Minibinder design against an NTF2 fold immunity protein

This site posed a problem of mixed chemistry: aromatic rings lay among acidic and basic side chains, so a binder had to cover greasy surface without stranding polar groups. The target was an NTF2 fold immunity protein domain-containing protein from Pseudomonadota, and the binder an 86-residue miniprotein. All structures and changes in binding were computed, not measured.

Target sequence: MENAKEILFKFFDEMYLWNKDAYQYTQENGFSSKTQKVLLSILEPIVKKFCTKKISDRISVKCSEIPKYDKNNLLLERTEEINKNKIAFYIRELNRSKSLYKYTLIYKNGVWLIDRKDWFVEFDNKWEKHYI

Starting binder: MSSIEEVIEEIKRVAGKDDEEIKKLLSKLAQELNKIPGIKGFTIRYRDGRVLARWINSKNKPQSWQGDLDDFLEEVKRVVEMERSQ

This is the structural model for those sequences.
């Protein structure tokens, strides 16, 4: 049985690979509507595997030369056990905006799933919902 | 060199030296960015070398970016390329 942290970091691994492949595909094919649809079709199974349905409207197919979700550039700063079925992980991105993210996972039907990703807006000292 | 590129280079010249001049140049940069048809409502807040930017893209989706000034200037180049290629 995988714990919540293991699930989150496996999600990072799969998203990292998608982002790398998506950038290469975009370089070869351009970023047309057809390309975006292809990229989305590959991304959706990953999101379905690791995330609740709440995440479905927070998916983006934009990608860049430096892929998102590289574990070597992410630091787990804090873990918050909200209750036995709900945990938040505070993840710092080290090599870009130095952004702070909060991933909230819930335990549902025997598995941990990502239910929410938030981004800390330092200028307003507030958390905002963010895209996966 | 476009007017956006000229403003970026001016910001780089004064970075770390004059925060009030950086704020003025960032305001000018936002004005130039808002002239691009795929960009709407581009705003830039600046504090202690950090930037918060928000805008609406050509697909009417809200965009936000936060980080160090020098990284922001590179992000602007990417955003311009993306929206002009649409």

Each step mutated the parent sequence, meaning the best binder up to that point.

Step 1. Relative to the parent sequence, Trp65Leu with Gln66Phe made a far poorer predicted binder, with no reliable pose. On the binder's third strand, Trp65 had only grazed the target, but Gln66 had lain against target Trp119, Val121 and Glu122 and hydrogen-bonded to the backbone there. Phenylalanine cannot make those bonds, a plausible cause of the loss.

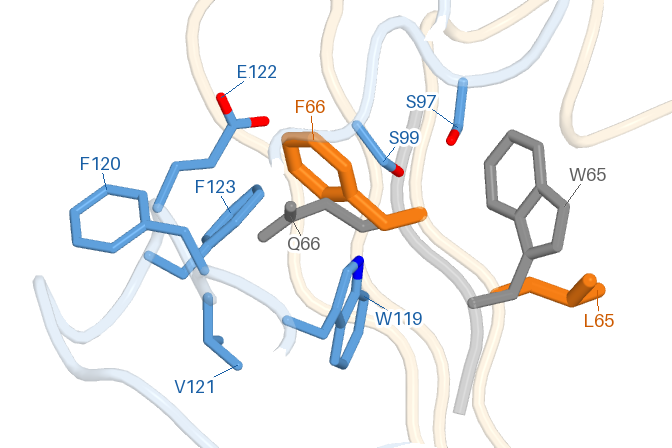
Trp65Leu and Gln66Phe overlaid on the parent pose near target Trp119 to Phe123, with old side chains gray, new ones orange and target residues blue. Dashes in these pictures mark polar contacts in a single prediction; only those that persist from model to model count as bonds in the text.

Step 2. The Arg45Leu and Arg47Leu variant ranked far lower for predicted binding and could not be placed with confidence. Both first-strand arginines had rested on target Phe123, with Arg45 also pairing with target Asp124 and Arg47 bonding to the Glu122 backbone. Leucine could offer only the greasy part of that chemistry.

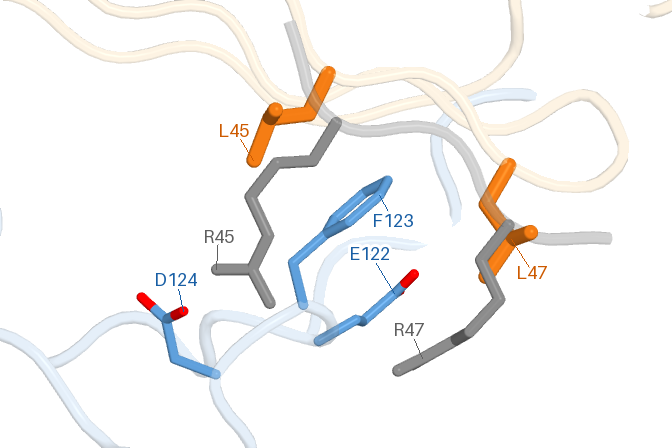
Arg45Leu and Arg47Leu near target Glu122, Phe123 and Asp124.

Step 3. For Tyr46Val with Gly67Asp, binding was expected to be weaker than the parent's. These strand positions skimmed target Phe123 and Ser97, respectively, both before and after. The binder even gained packing elsewhere, so the contacts did not explain the decline.

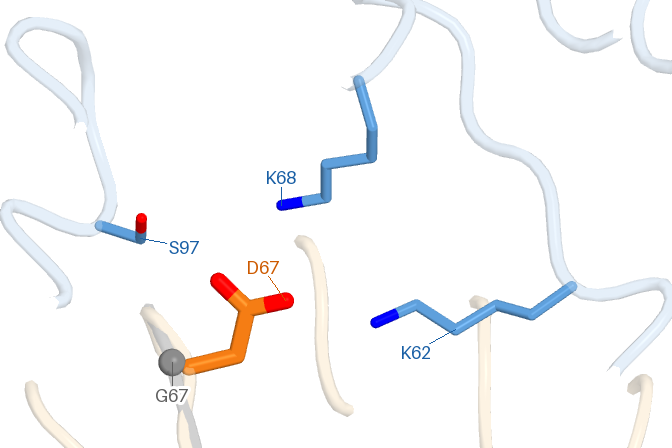
Gly67Asp near target Lys62, Lys68 and Ser97, with the old binder overlaid on the new pose.

Step 4. Val51Asn with Leu52Trp made a much poorer binder in the model, with no dependable pose. On the second strand, Leu52 had fitted against target Val121 and Phe123, while Val51 made little contact. Tryptophan may have been too large, or asparagine may have weakened the strand.

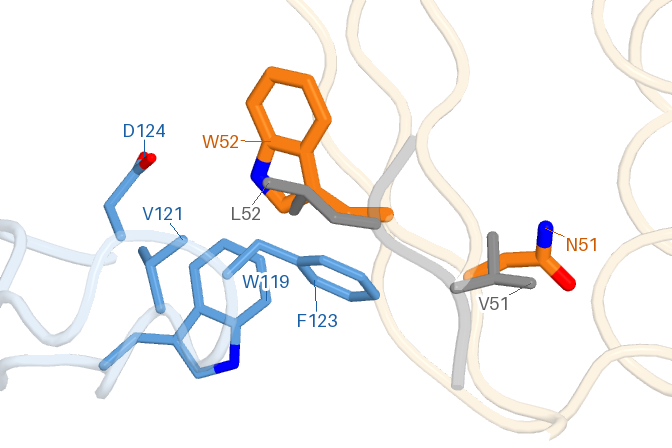
Val51Asn and Leu52Trp near target Trp119, Val121, Phe123 and Asp124.

Step 5. Benchmarked against the parent, Arg13Lys with Gln66Glu ranked higher for predicted binding and was carried forward. Position 13, in the first helix, stayed clear of the target. Glu66 added packing on target Phe123 and bonded to the backbone of Glu122 and Phe123 instead of Phe120 and Glu122. A carboxylate accepts backbone hydrogen bonds well, which perhaps outweighed the nearby charge of Glu122. Binder Asp68 also gained a salt bridge to target Arg96.

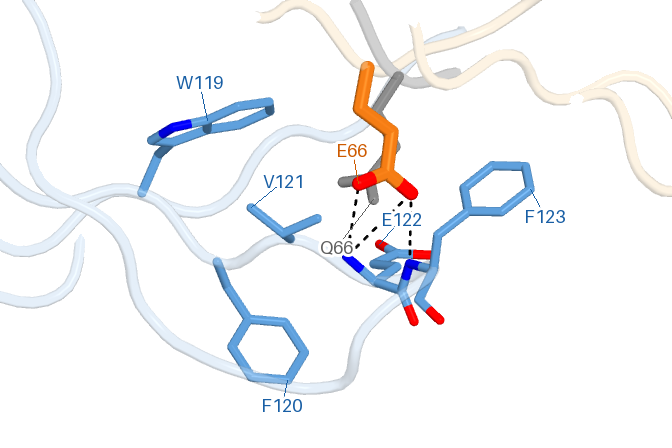
Gln66Glu beside target Trp119 to Phe123.

Step 6. With Trp65Phe and Ser85Asn, binding was expected to be stronger, and this variant became the parent. Position 65 remained marginal to the interface. In the terminal loop, Ser85 had bonded to the backbone of target Phe31, whereas Asn85 made a main-chain bond with target Ser33. Binder Pro62 gained a backbone bond to target Tyr131, and binder Arg78 reached target Thr26 and Phe31, suggesting a subtle reseating.

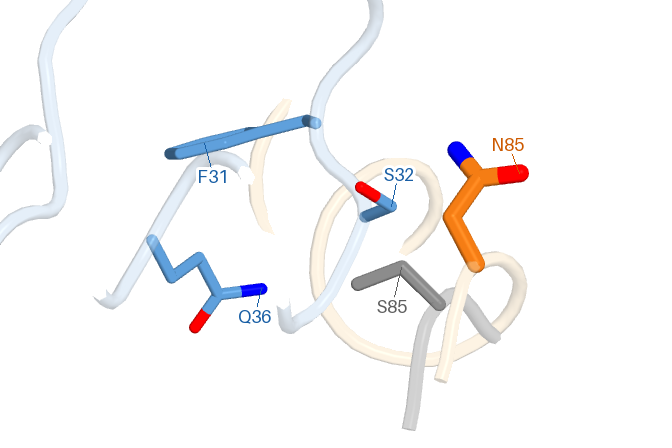
Ser85Asn near target Phe31, Ser32 and Gln36.

Step 7. Arg54Leu with Asp68Lys made a far poorer predicted binder that lacked a trustworthy pose. Second-strand Arg54 had formed salt bridges with target Asp124 and Glu128, and third-strand Asp68 with target Arg96. The mutations removed these pairings and put a positive charge where Arg96 had been met, so either could have been responsible.

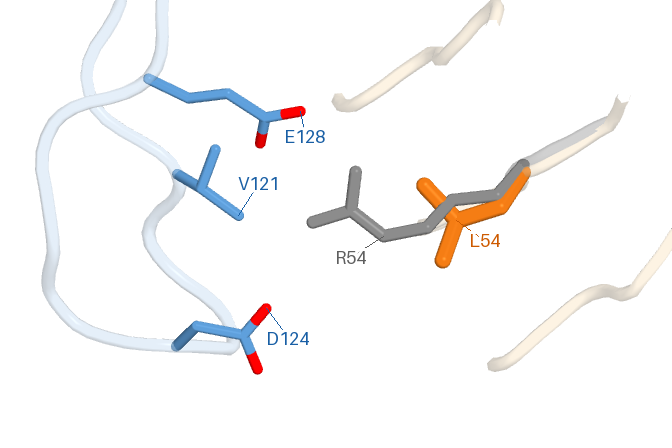
Arg54Leu overlaid on the parent pose near target Val121, Asp124 and Glu128.

Step 8. The Lys61Asn and Pro62Leu variant ranked well below the parent for predicted binding. Position 61 had little contact either way, but Leu62 lost proline's backbone bond to target Tyr131, and binder Arg78 let go of target Thr26 and Phe31. Proline's rigidity may have held this part of the third strand in place.

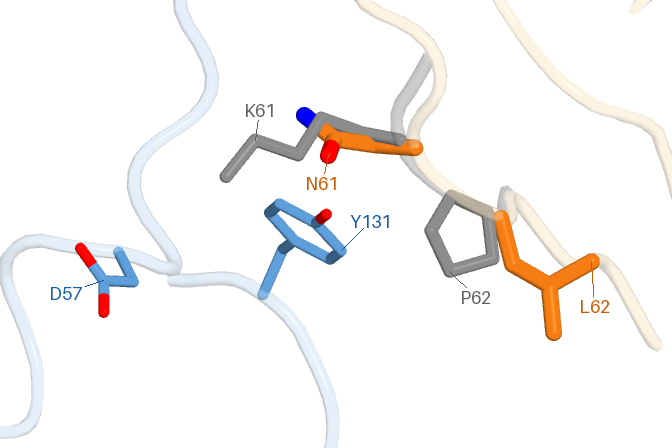
Lys61Asn and Pro62Leu near target Asp57 and Tyr131.

Step 9. For Arg47Thr with Lys61Tyr, expected binding was much weaker. Thr47 still touched target Phe123, and Tyr61 gained packing on target Tyr131. However, Glu75 and Arg78 in the binder's third helix lost contacts with target Lys62, Tyr23 and Thr26, so the local gain may have come with a shift of the whole binder.

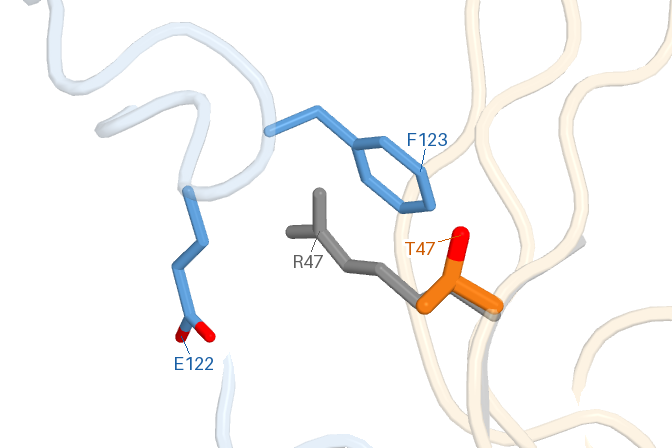
Arg47Thr near target Glu122 and Phe123.

Step 10. Arg50Tyr with Glu66Val gave a far poorer binder by prediction, and its placement was uncertain. Second-strand Arg50 had paired with target Glu122, bonded to the Ser97 backbone and leaned on Phe123. Tyrosine lacked its charge, and valine could not reproduce the backbone bonds of Glu66, so both sides of the grip on Glu122 were probably compromised.

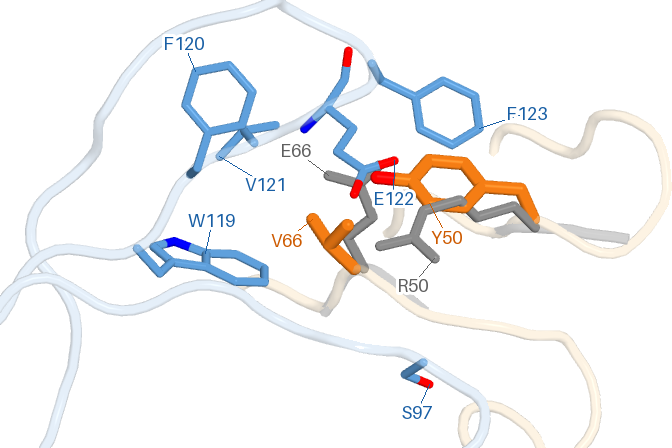
Arg50Tyr and Glu66Val overlaid on the parent pose near target Ser97 and Trp119 to Phe123.

Step 11. The Arg50Leu and Met82Arg variant ranked far lower for predicted binding, with no settled pose. Leucine could not replace the polar bonds of Arg50. Third-helix Met82 had nestled against target Phe31 and Lys62, where an arginine would likely be repelled by the lysine.

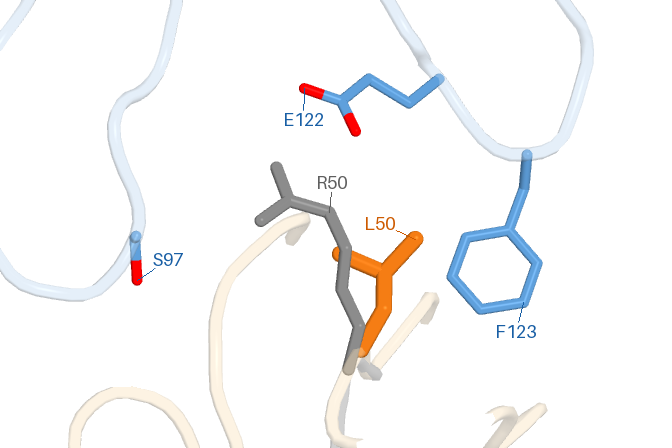
Arg50Leu overlaid on the parent pose near target Ser97, Glu122 and Phe123.

Step 12. With Arg54Val and Ser64Val, binding was expected to be far weaker, and no convincing complex emerged. As in step 7, the binder gave up its salt bridges to target Asp124 and Glu128. Third-strand Ser64 had sat against target Trp119, where a branched valine may also have been crowded.

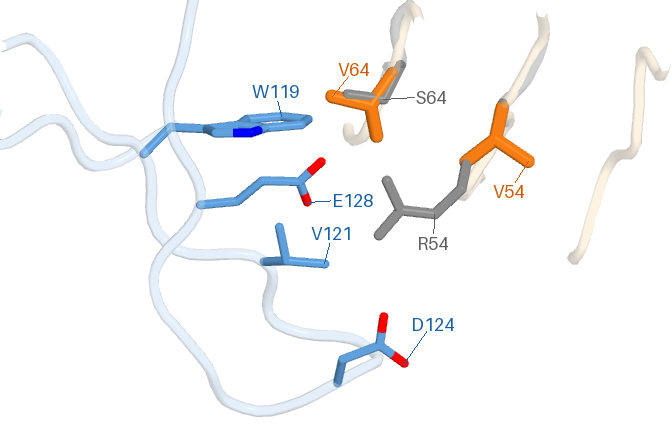
Arg54Val and Ser64Val overlaid on the parent pose near target Trp119, Val121, Asp124 and Glu128.

Step 13. Gln63His with Glu81Ala made a poorer predicted binder. Third-strand Gln63 had brushed target Lys62 and Tyr131, and third-helix Glu81 had lain on target Phe31. Neither replacement kept a steady contact, alanine presumably being too short, and binder Glu66, Glu75 and Arg78 also lost some packing.

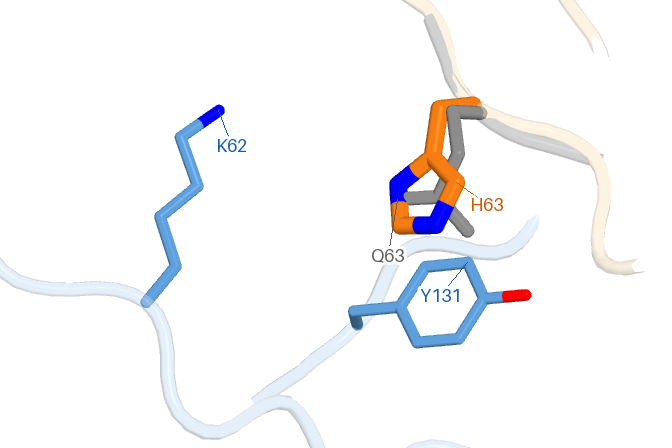
Gln63His near target Lys62 and Tyr131.

Step 14. Against the parent, Asp71Glu with Asn85His ranked much lower for predicted binding. Third-helix Asp71 had formed a salt bridge with target Arg96 and hydrogen bonds with Ser97. Glu71 still bonded to that loop's backbone but lost the salt bridge, suggesting that length mattered as well as charge. His85 also forfeited the main-chain bond to target Ser33.

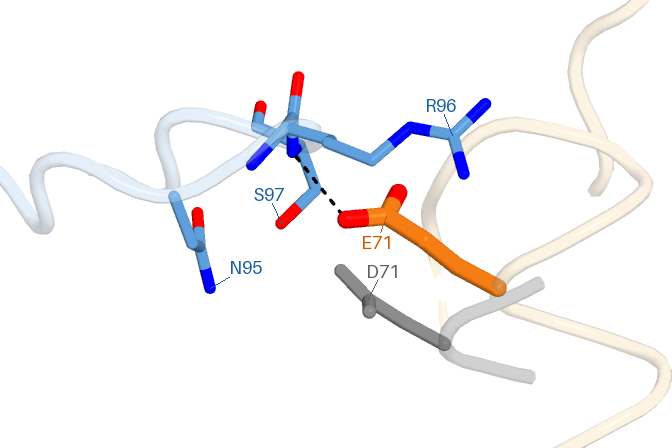
Asp71Glu near target Asn95, Arg96 and Ser97.

Step 15. For Gln63Glu with Arg78Glu, expected binding was about on par with the parent's, and the parent was retained. Position 63 stayed peripheral. Arg78 had packed against target Tyr23, Phe31 and Ser64 and bonded to Thr26 and the Cys63 backbone, while Glu78 kept only the Ser64 contact. The contacts did not explain why this cost so little.

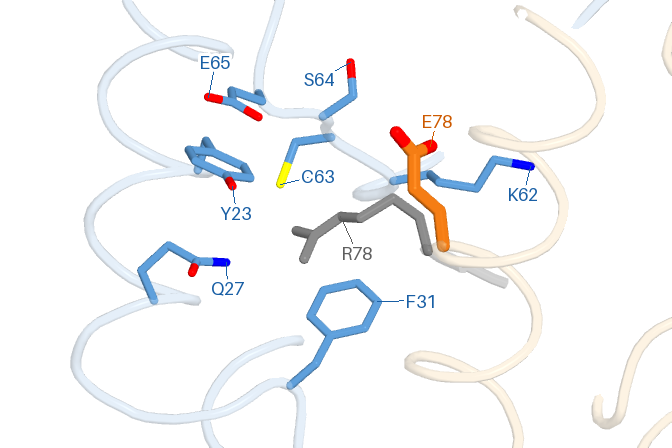
Arg78Glu near target Tyr23, Phe31, Lys62 and Ser64.

Step 16. Tyr46His with Arg47Tyr made a poorer binder in the prediction. His46 grazed target Phe123 as tyrosine had, and Tyr47 packed on it as arginine had. The contacts offered no explanation, though losing a positive charge near the target's acidic loop may have contributed.

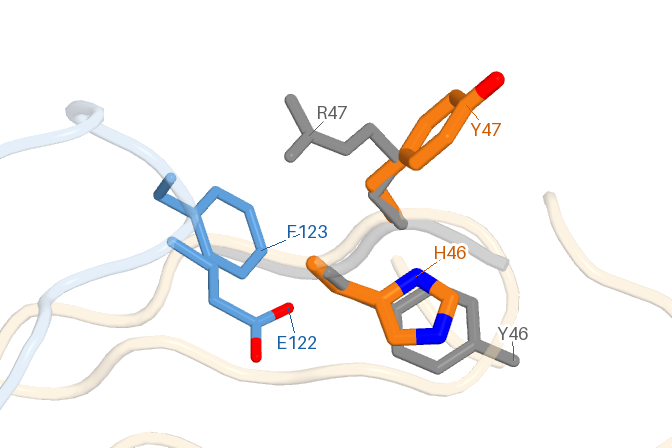
Tyr46His and Arg47Tyr near target Glu122 and Phe123.

Step 17. The Ser64Gly and Gln86Asn variant ranked higher for predicted binding and became the parent. Gly64 only skimmed target Trp119, on which serine had packed, and terminal Asn86 stayed as loosely engaged with target Ser33 and Gln36 as glutamine had been. Binder Glu66 lost its packing on target Val121. Glycine may have relieved crowding, but no new bond accounted for the gain.

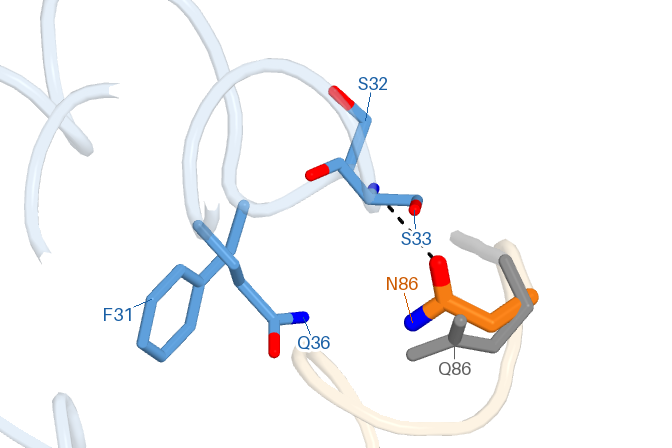
Gln86Asn near target Phe31, Ser32, Ser33 and Gln36.

Step 18. With Val51Ala and Arg78Glu, binding was expected to be much weaker. Glu78 left target Tyr23, Thr26 and Phe31 for salt bridges with Lys62 and Arg96, while binder Asp68 lost Arg96 and binder Arg50 lost its bond to target Ser97. Since Glu78 had been tolerated in step 15, the cause may have been the altered background or Ala51, which hardly met the target but could have loosened the binder's sheet.

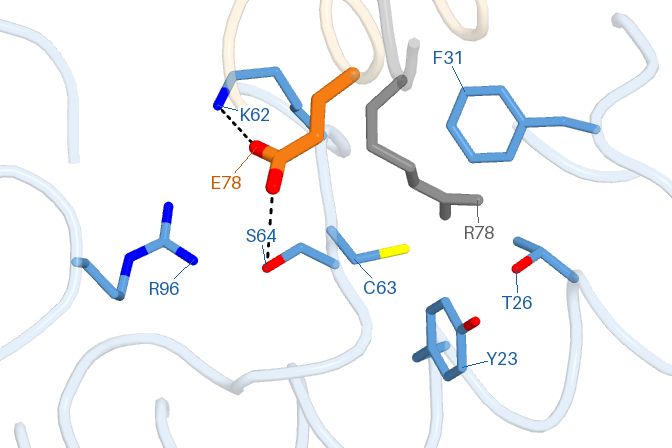
Arg78Glu near target Tyr23, Phe31, Lys62 and Arg96.

Step 19. Phe65Tyr with Glu66Gln made a far poorer predicted binder. Tyr65 stayed marginal, while Gln66 returned to bonding with the backbone of target Phe120 and Glu122. The binder lost its Asp68 salt bridge to target Arg96, its Arg54 bridge to Asp124 and its Pro62 bond to Tyr131. This echoed step 5 in favoring glutamate, although neither step isolated it.

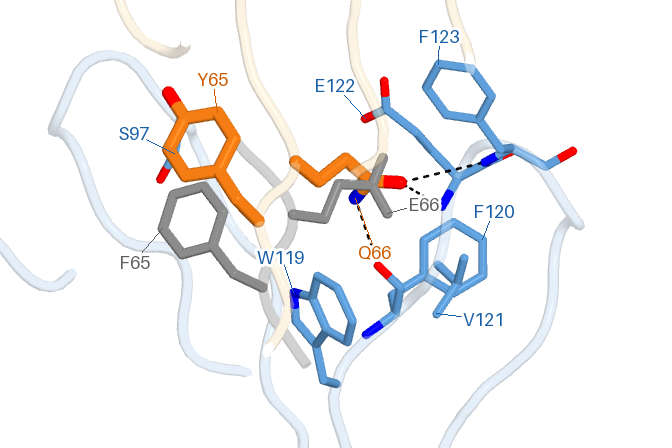
Phe65Tyr and Glu66Gln near target Ser97 and Trp119 to Phe123.

The best design overall came from step 17 and carried Arg13Lys, Ser64Gly, Trp65Phe, Gln66Glu, Ser85Asn and Gln86Asn. Its interface was modelled with confidence, and its predicted binding was far better than the starting binder's.

Final binder: MSSIEEVIEEIKKVAGKDDEEIKKLLSKLAQELNKIPGIKGFTIRYRDGRVLARWINSKNKPQGFEGDLDDFLEEVKRVVEMERNN

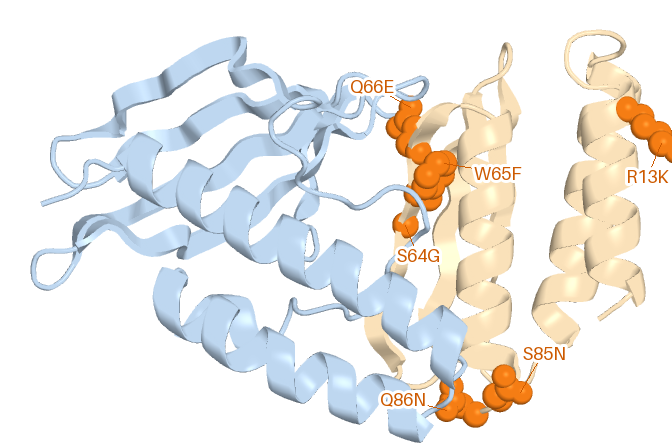
The final complex, with the target pale blue, the binder pale orange and side chains that differ from the start as orange spheres.

Because mutations came in pairs, preferences at single positions remained inferences. The predictions favored binder arginines at 45, 47, 50 and 54 around target Phe123 and its acidic neighbors Glu122, Asp124 and Glu128, with a modest hydrophobe, Leu52, against Val121 and Phe123. They favored Glu66 for bonding to the target backbone, and the short acids Asp68 and Asp71 at target Arg96 and Ser97. Binder Pro62 met target Tyr131, while Glu81 and Met82 covered target Phe31; Arg78 helped cover it but was dispensable in one background. Small Gly64 and nonpolar Phe65 suited the third strand. The changes to avoid were stripping charge from the sheet arginines, making position 66 hydrophobic, enlarging Leu52, reversing or lengthening the acids at Arg96, and assuming that strand residues with little target contact were free to vary.